# Mutations in a minibinder against a SnoaL-like protein

The target is a SnoaL-like domain-containing protein from Hyphomicrobiales.

Target sequence: MSDTSHSVVSSAVEKLILDFLMGLDTGDFEALVNCMAPDGIWHRQGKVLRGRGMILDALAARTRDVRTAHLITNFRLLSADAISAEARCYMVAYRYDGPVSEDEPSPMNVPFSIVLYRCRFVALHGRWKIAEIQSQPRFKR

Starting binder sequence: SMTKKEKIKKLARELFKMVDELAQAGKLTKEEVEKANDIILDMLANNGKLTKEQIDYLKKIIKMAKKLRKEKAK

Folding the sequences together gives this model.
């Protein structure tokens, strides 16, 4: 794979993770599952969520009395070819349980967790999608 | 009361699960799974508005999934 193609793939799959997490934090769960392959797998809170329906069911259980911010850093594309890619990054999760107002910030606390993300991606009809997100816990509150 | 948008989101969740069940049972090809998923995403993006062809395809999916579920319940 050429250096230009590697850079393009790296940017595309990093953007997928960012869009996925922004969908999670903003409650745009349709945008979140659009980032996933149809049979995509999300390892979340000790559970394995396979497919868009199971993912949406899990997210529908979230209360309105929670605010989260999921931040990634140290992103590295590990491998890629024309149809698949794998990447790694840290993900830092902040969580506040309580009343949320769009007009005011929520109380700050230490991160809820820091995990190592390992992500697989597939190209489907010229578009990258998340095939799997694995989480290895590194710190938790 | 539940809004139209929330009813559509609930329907989309159930449709995705039906497609997954059918795929796991070998009742849909990979291409059919992708087509069904694309239609459900269009339904969400267009506030439930689908073409006649898209509606007919989803009706076939629902019929197949209900038949599969009925067979498993026996």
């Amino acid at each position: 794979m050429s250096d230009t193609s590697h850079s393009v793939v790296s940017s595309a799959v990093e953007k997928l993770i960012l869009d996925f997490l922004m969908g999670l934090d903003t409650g745009d769960f349709e945008a979140l599952v659009n980032c996933m392959a149809p049979d995509g797998i999300w390892h979340r809170q000790g559970k394995v969520l396979r497919g868009r329906g199971m993912i949406l069911d899990a997210l529908a259980a979230r209360t309105r009395d929670v605010r989260t911010a999921h931040l990634i850093t140290n992103f590295r594309l590990l491998s890629a070819d024309a149809i698949s890619a794998e990447a790694r990054c840290y993900m830092v999760a902040y969580r506040y349980d309580g009343p949320v107002s769009e007009d005011e910030p929520s109380p700050m606390n230490v991160p809820f967790s820091i995990v190592l993300y390992r992500c697989r991606f597939v190209a489907l009809h010229g578009r990258w999608k998340i095939a799997e997100i694995q989480s290895q816990p590194r710190f938790k509150r | 009361s539940m809004t139209k948008k929330e009813k559509i989101k609930k329907l989309a969740r159930e449709l995705f699960k039906m497609v997954d069940e059918l795929a796991q049972a070998g009742k849909l090809t990979k291409e059919e799974v992708e087509k069904a998923n694309d239609i459900i995403l269009d339904m969400l993006a267009n506030n439930g508005k689908l073409t006649k062809e898209q509606i007919d395809y989803l009706k076939k999916i629902i019929k197949m999934a209900k038949k599969l579920r009925k067979e498993k319940a026996k």

All structures and binding effects described here are predicted by computation, and none is measured.

## R13G + L44R

Compared with the starting design, the first baseline, the binder carrying R13G + L44R shows a large loss of predicted affinity. Originally, R13 in the binder's first helix lies against target L56 and forms a salt bridge with D57, while L44 in the second helix rests on target E30. The candidate has no reliable pose. Glycine removes the side chain and can destabilize a helix, but either mutation could be responsible.

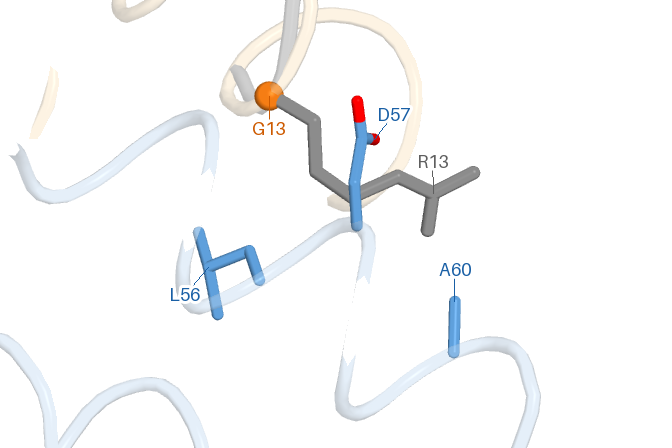
R13G, laid onto the earlier pose near target L56, D57 and A60, with the old side chain gray, the new one orange and target residues blue. The close-ups each come from a single predicted structure, whose polar contacts are dashed; the text goes by what most predictions agree on, which may be fewer bonds.

## Q24L + V33L

The predicted effect of Q24L + V33L on binding is strongly detrimental. Binder Q24 and V33 only graze target R50 and P38, respectively. The leucines sit more firmly on those residues, L33 also reaches target D39, and binder D20 gains backbone hydrogen bonds. These added contacts do not explain the loss.

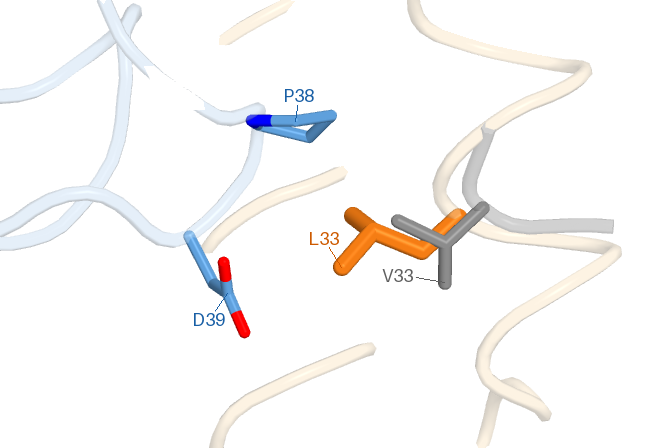
V33L beside target P38 and D39.

## N37H + L41M

Assessed in silico, N37H + L41M looks like an upgrade. In the binder's second helix, histidine preserves the asparagine's contacts with target P38 and R52, including the hydrogen bond to R52. Methionine extends the contact at position 41 from target N34 to target V33, perhaps because its flexible chain follows the surface better. Binder R13 also settles against target D57. Neither mutation can be credited alone, and both enter the baseline.

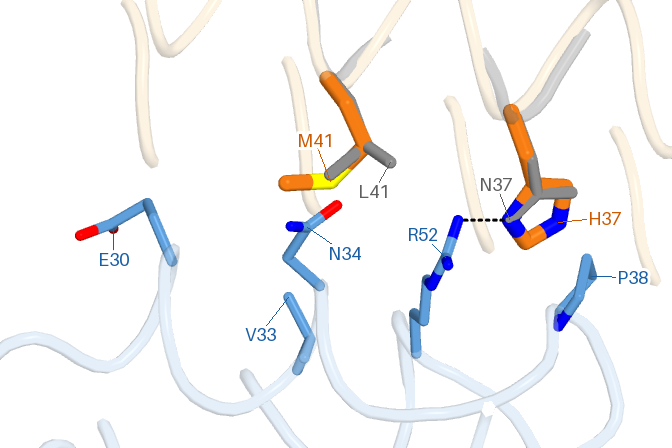
N37H + L41M with target E30, V33, N34, P38 and R52.

## H37Y + L44K

Owing to H37Y + L44K, the modelled complex weakens sharply. Binder Y37 still touches target R52 but loses the hydrogen bond and the contact with P38. Binder K44 forms salt bridges with target D28 and E30, yet the pose shifts: binder K9 leaves E30, and R13 moves there from target L56. The new charge pairs thus seem to come at the expense of the original arrangement.

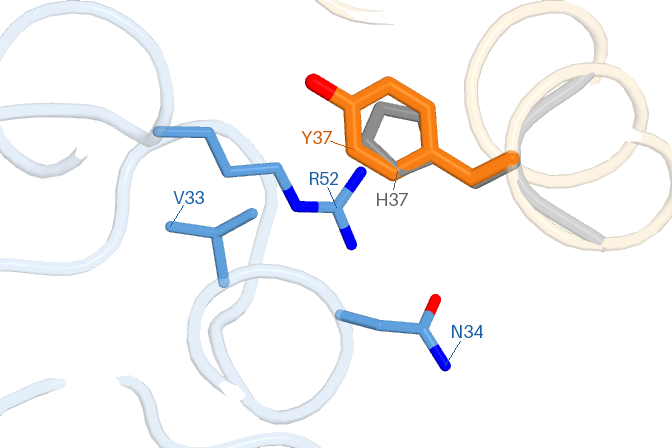
H37Y near target V33, N34 and R52, with the old binder laid onto the new pose.

## E34L

Relative to the baseline, the binder carrying E34L shows a large drop in predicted affinity. Binder E34, in the second helix, hydrogen-bonds to target loop residue H125, which a leucine side chain cannot do. L34 merely brushes target V8 in a shifted pose, and binder K9 no longer lies against target E30. The glutamate may help to orient the binder.

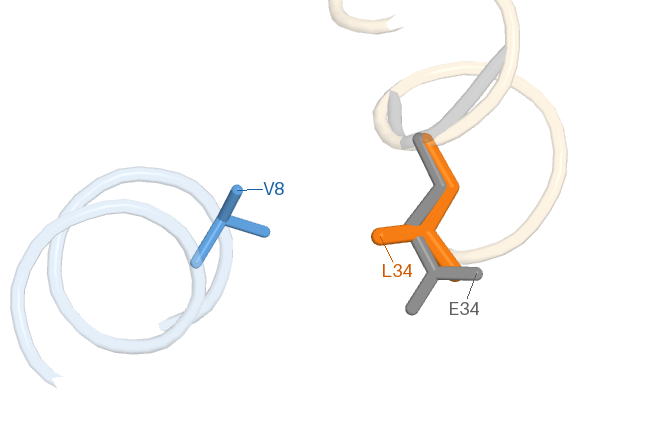
E34L near target V8, with the old binder laid onto the new pose.

## R13L

The computed effect of R13L is highly unfavorable. Leucine keeps the hydrophobic contact with target L56 but cannot pair with D57. The pose shifts, and the salt bridges from binder K9 to target E30 and from binder K17 to D57 disappear too. R13 therefore appears to steady neighboring interactions along its helix.

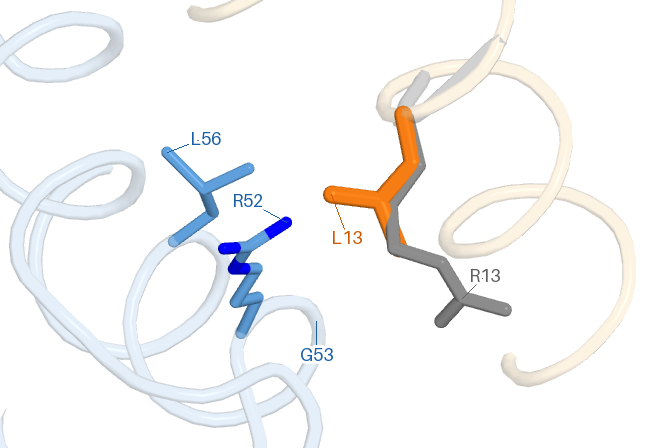
R13L near target R52, G53 and L56, with the old binder laid onto the new pose.

## R13S + M41F

In silico, R13S + M41F looks like a downgrade. Binder S13 trades the arginine's packing and salt bridge for hydrogen bonds to target D57 and the G53 backbone. Binder F41 retains target V33 and N34 and adds R52. The predicted loss is milder than with R13L, possibly because serine still engages D57, although the phenylalanine may compensate.

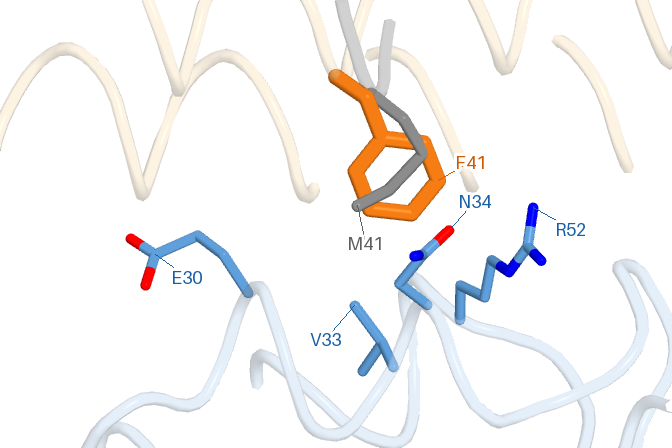
M41F with target E30, V33, N34 and R52.

## F16D + H37D

With F16D + H37D, the complex is predicted to weaken greatly, and no dependable pose emerges. In the baseline, binder F16 covers target R52, G53 and L56, while H37 meets P38 and R52. Aspartates might seem suitable partners for R52, but they probably replace useful ring surface with charges that are costly to bury.

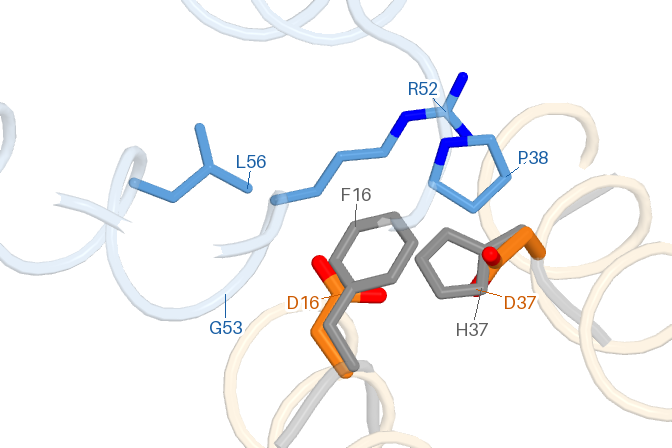
F16D + H37D, laid onto the earlier pose near target P38, R52, G53 and L56.

## R13Y + H37I

Against the baseline, the binder carrying R13Y + H37I shows a severe loss of predicted affinity. Tyrosine lacks the charge that pairs with target D57, and isoleucine cannot reproduce the hydrogen bond to target R52. The pose is too uncertain to assign new contacts or to separate the two effects.

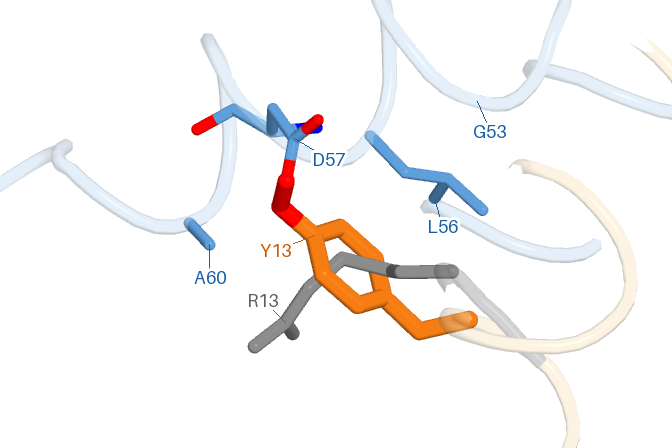
R13Y near target G53, L56, D57 and A60.

## K9H + R13K

The predicted effect of K9H + R13K is very damaging. In the binder's first helix, H9 offers target E30 a hydrogen bond in place of packing and a salt bridge. K13 still pairs with target D57 but misses L56. Binder F16 also loses L56, and K17 loses its salt bridge. Retaining a positive charge at position 13 is not enough in this combination.

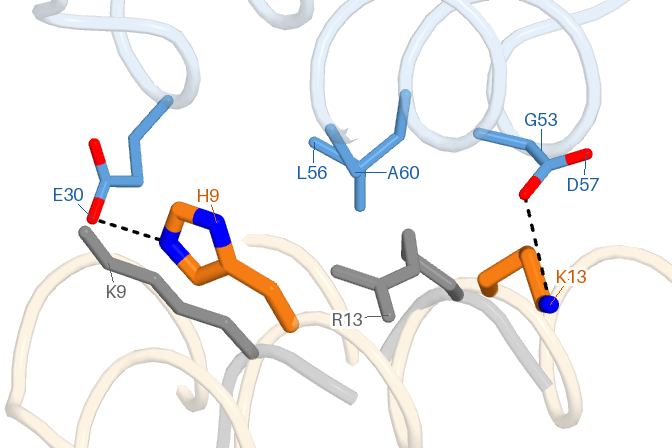
K9H + R13K with target E30, G53, L56, D57 and A60.

## H37L

Evaluated in silico, H37L looks like a major downgrade. No reliable pose remains once leucine replaces the histidine that meets target P38 and R52. Because this mutation stands alone, it suggests that a bulky nonpolar group is poorly suited to the site beside the charged R52.

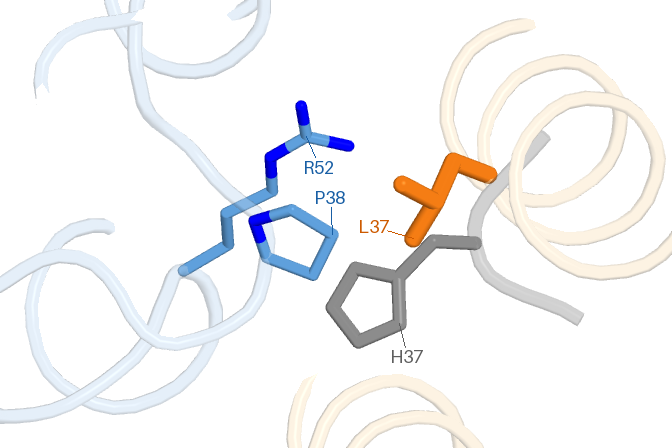
H37L near target P38 and R52.

## D20Q

As a result of D20Q, the modelled complex becomes much weaker. Binder D20, in the first helix, only skims target R50 and G51, whereas Q20 contacts target S5 in a different pose. The aspartate's light contacts do not account for so large an effect.

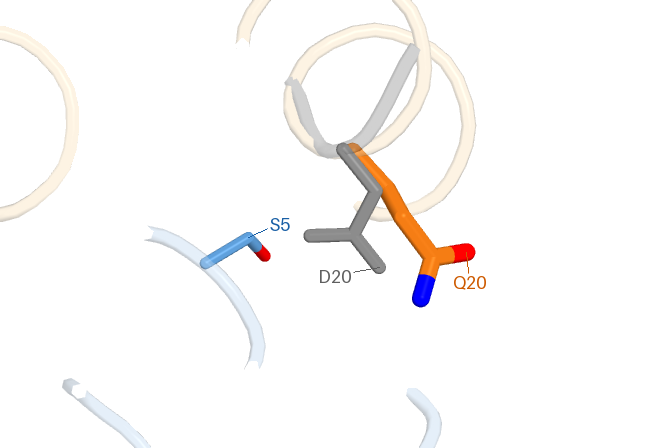
D20Q near target S5, with the old binder laid onto the new pose.

## R13M

In comparison to the baseline, the binder carrying R13M shows a steep fall in predicted affinity. Methionine lies against target G53 and D57 but loses both the L56 contact and the salt bridge. Taken with R13L, this suggests that a hydrophobic chain cannot replace arginine's combination of reach and charge.

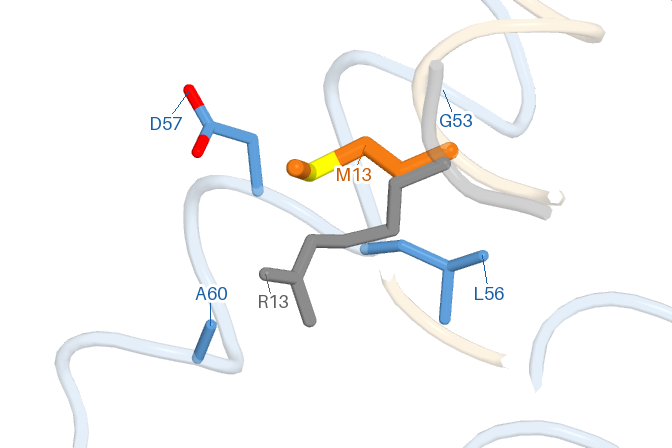
R13M with target G53, L56, D57 and A60.

## K17R

The computed effect of K17R on binding is neutral. In the binder's first helix, arginine maintains the contact with target G53 and the salt bridge to D57, while its packing moves from D57 to M54. Binder R13 additionally reaches target A60. Either long, positive side chain seems adequate, and the baseline keeps K17.

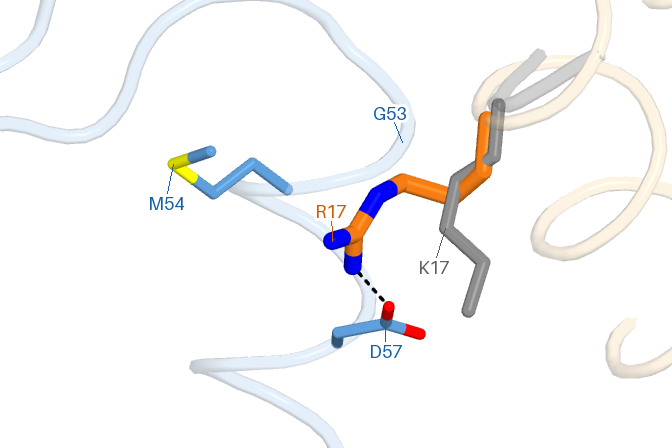
K17R with target G53, M54 and D57.

## K9H + D20R

Examined in silico, K9H + D20R looks like a substantial downgrade, with no trustworthy pose. Histidine probably sacrifices the salt bridge to target E30 again, while arginine brings a positive charge near target R50. Repulsion is plausible, but neither mutation is isolated.

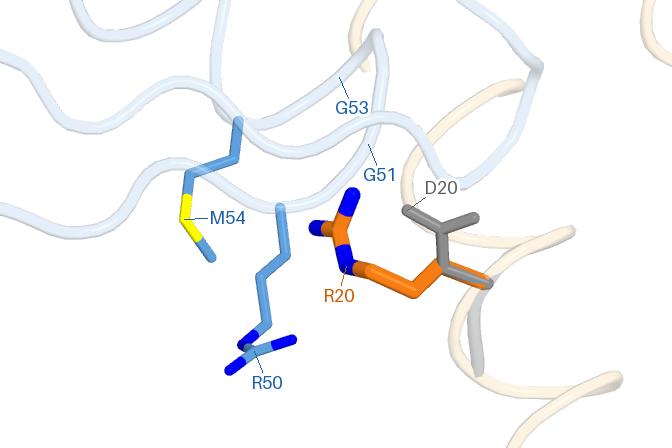
D20R, laid onto the earlier pose near target R50, G51, G53 and M54.

## H37S

Owing to H37S, the complex is predicted to strengthen. Serine keeps the contact with target P38 but gives up R52, and binder F16 loses target G53. Meanwhile, binder D20 settles against target G51 and hydrogen-bonds to the backbone of G53 and M54. A small polar residue may let the binder seat more closely, although the same D20 bonds did not rescue Q24L + V33L. H37S joins L41M in the baseline.

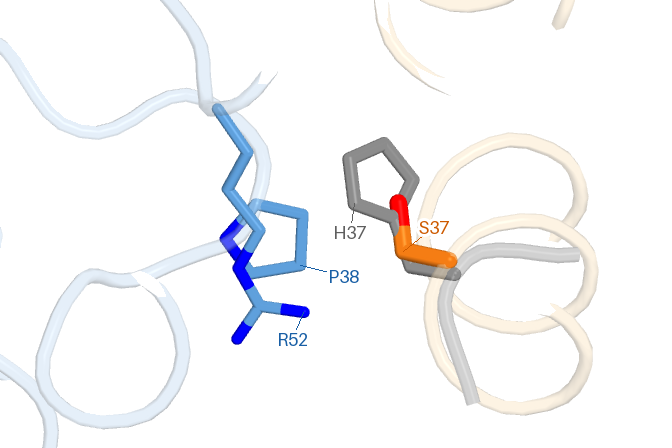
H37S beside target P38 and R52.

## D38N

Relative to this baseline, the binder carrying D38N shows a loss of predicted affinity. Neither residue at this second-helix position touches the target consistently, and binder S37 even gains a hydrogen bond to target R52. The contacts leave the result unexplained, though the lost negative charge could matter at longer range.

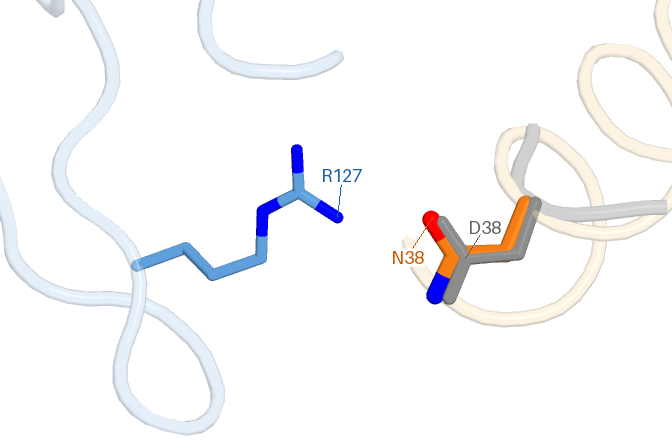
D38N and target R127.

## F16L

The predicted effect of F16L is strongly adverse. Leucine retains target R52 but no longer reaches L56, and binder K17 loses target G53. New contacts from binder S37 and M41 to R52 do not make up the difference. The broad aromatic ring appears necessary to span this part of the target helix.

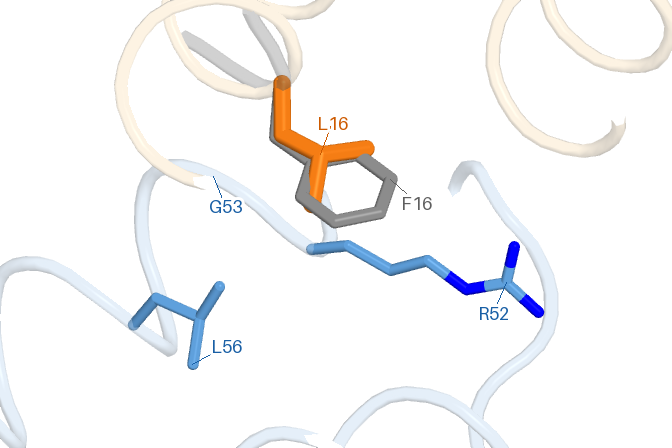
F16L with target R52, G53 and L56.

## D20Y

In silico, D20Y looks roughly equivalent to the baseline. Tyrosine gives up the backbone hydrogen bonds to target G53 and M54 and instead spreads over D39, R50 and G51. Binder F16 and V33 gain contact with target G53 and P38, respectively, while K9 loses its packing against target E30. Added surface may offset the lost polar bonds, and D20 is retained.

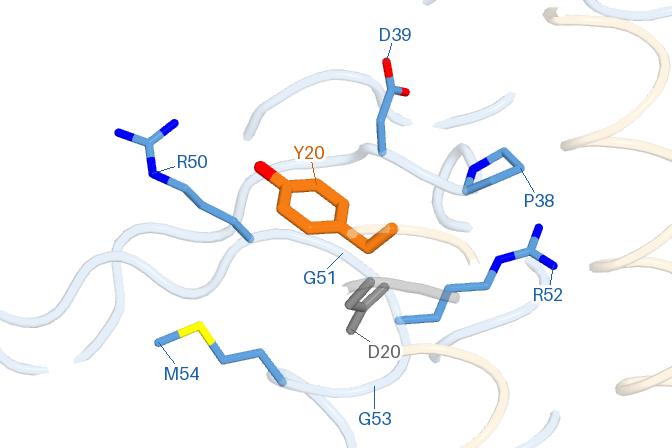
D20Y with target P38, D39, R50, G51, R52, G53 and M54.

## The final design and the target's preferences

The best design is the H37S candidate, which differs from the start by N37S + L41M. Its predicted binding is far better than that of the starting design, and its interface is modelled with confidence.

Final binder sequence: SMTKKEKIKKLARELFKMVDELAQAGKLTKEEVEKASDIIMDMLANNGKLTKEQIDYLKKIIKMAKKLRKEKAK

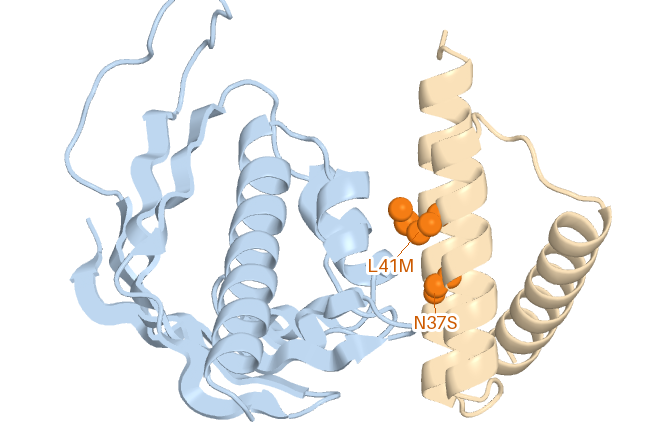
The final complex, with the target pale blue, the binder pale orange and the side chains that differ from the start as orange spheres.

On the binder's first helix, the predictions favor positive side chains facing the target's acidic residues: K9 for E30, R13 for D57, and lysine or arginine at position 17, also for D57. F16 supplies an aromatic surface across target R52 and L56. Position 20 accepts aspartate, which bonds to the target backbone at G53 and M54, or tyrosine, which covers the adjacent surface.

On the second helix, they favor a small polar serine at position 37 against target P38, with M41 on target N34 and L44 on target E30, although the last two are never varied alone. Binder E34 and D38 are best kept despite lacking steady contacts in the final complex.

The predictions argue against replacing R13, shrinking F16, placing glutamine at position 20, or putting a bulky hydrophobic residue at position 37. Extra contacts alone are a poor guide, particularly when they displace the binder from its established pose.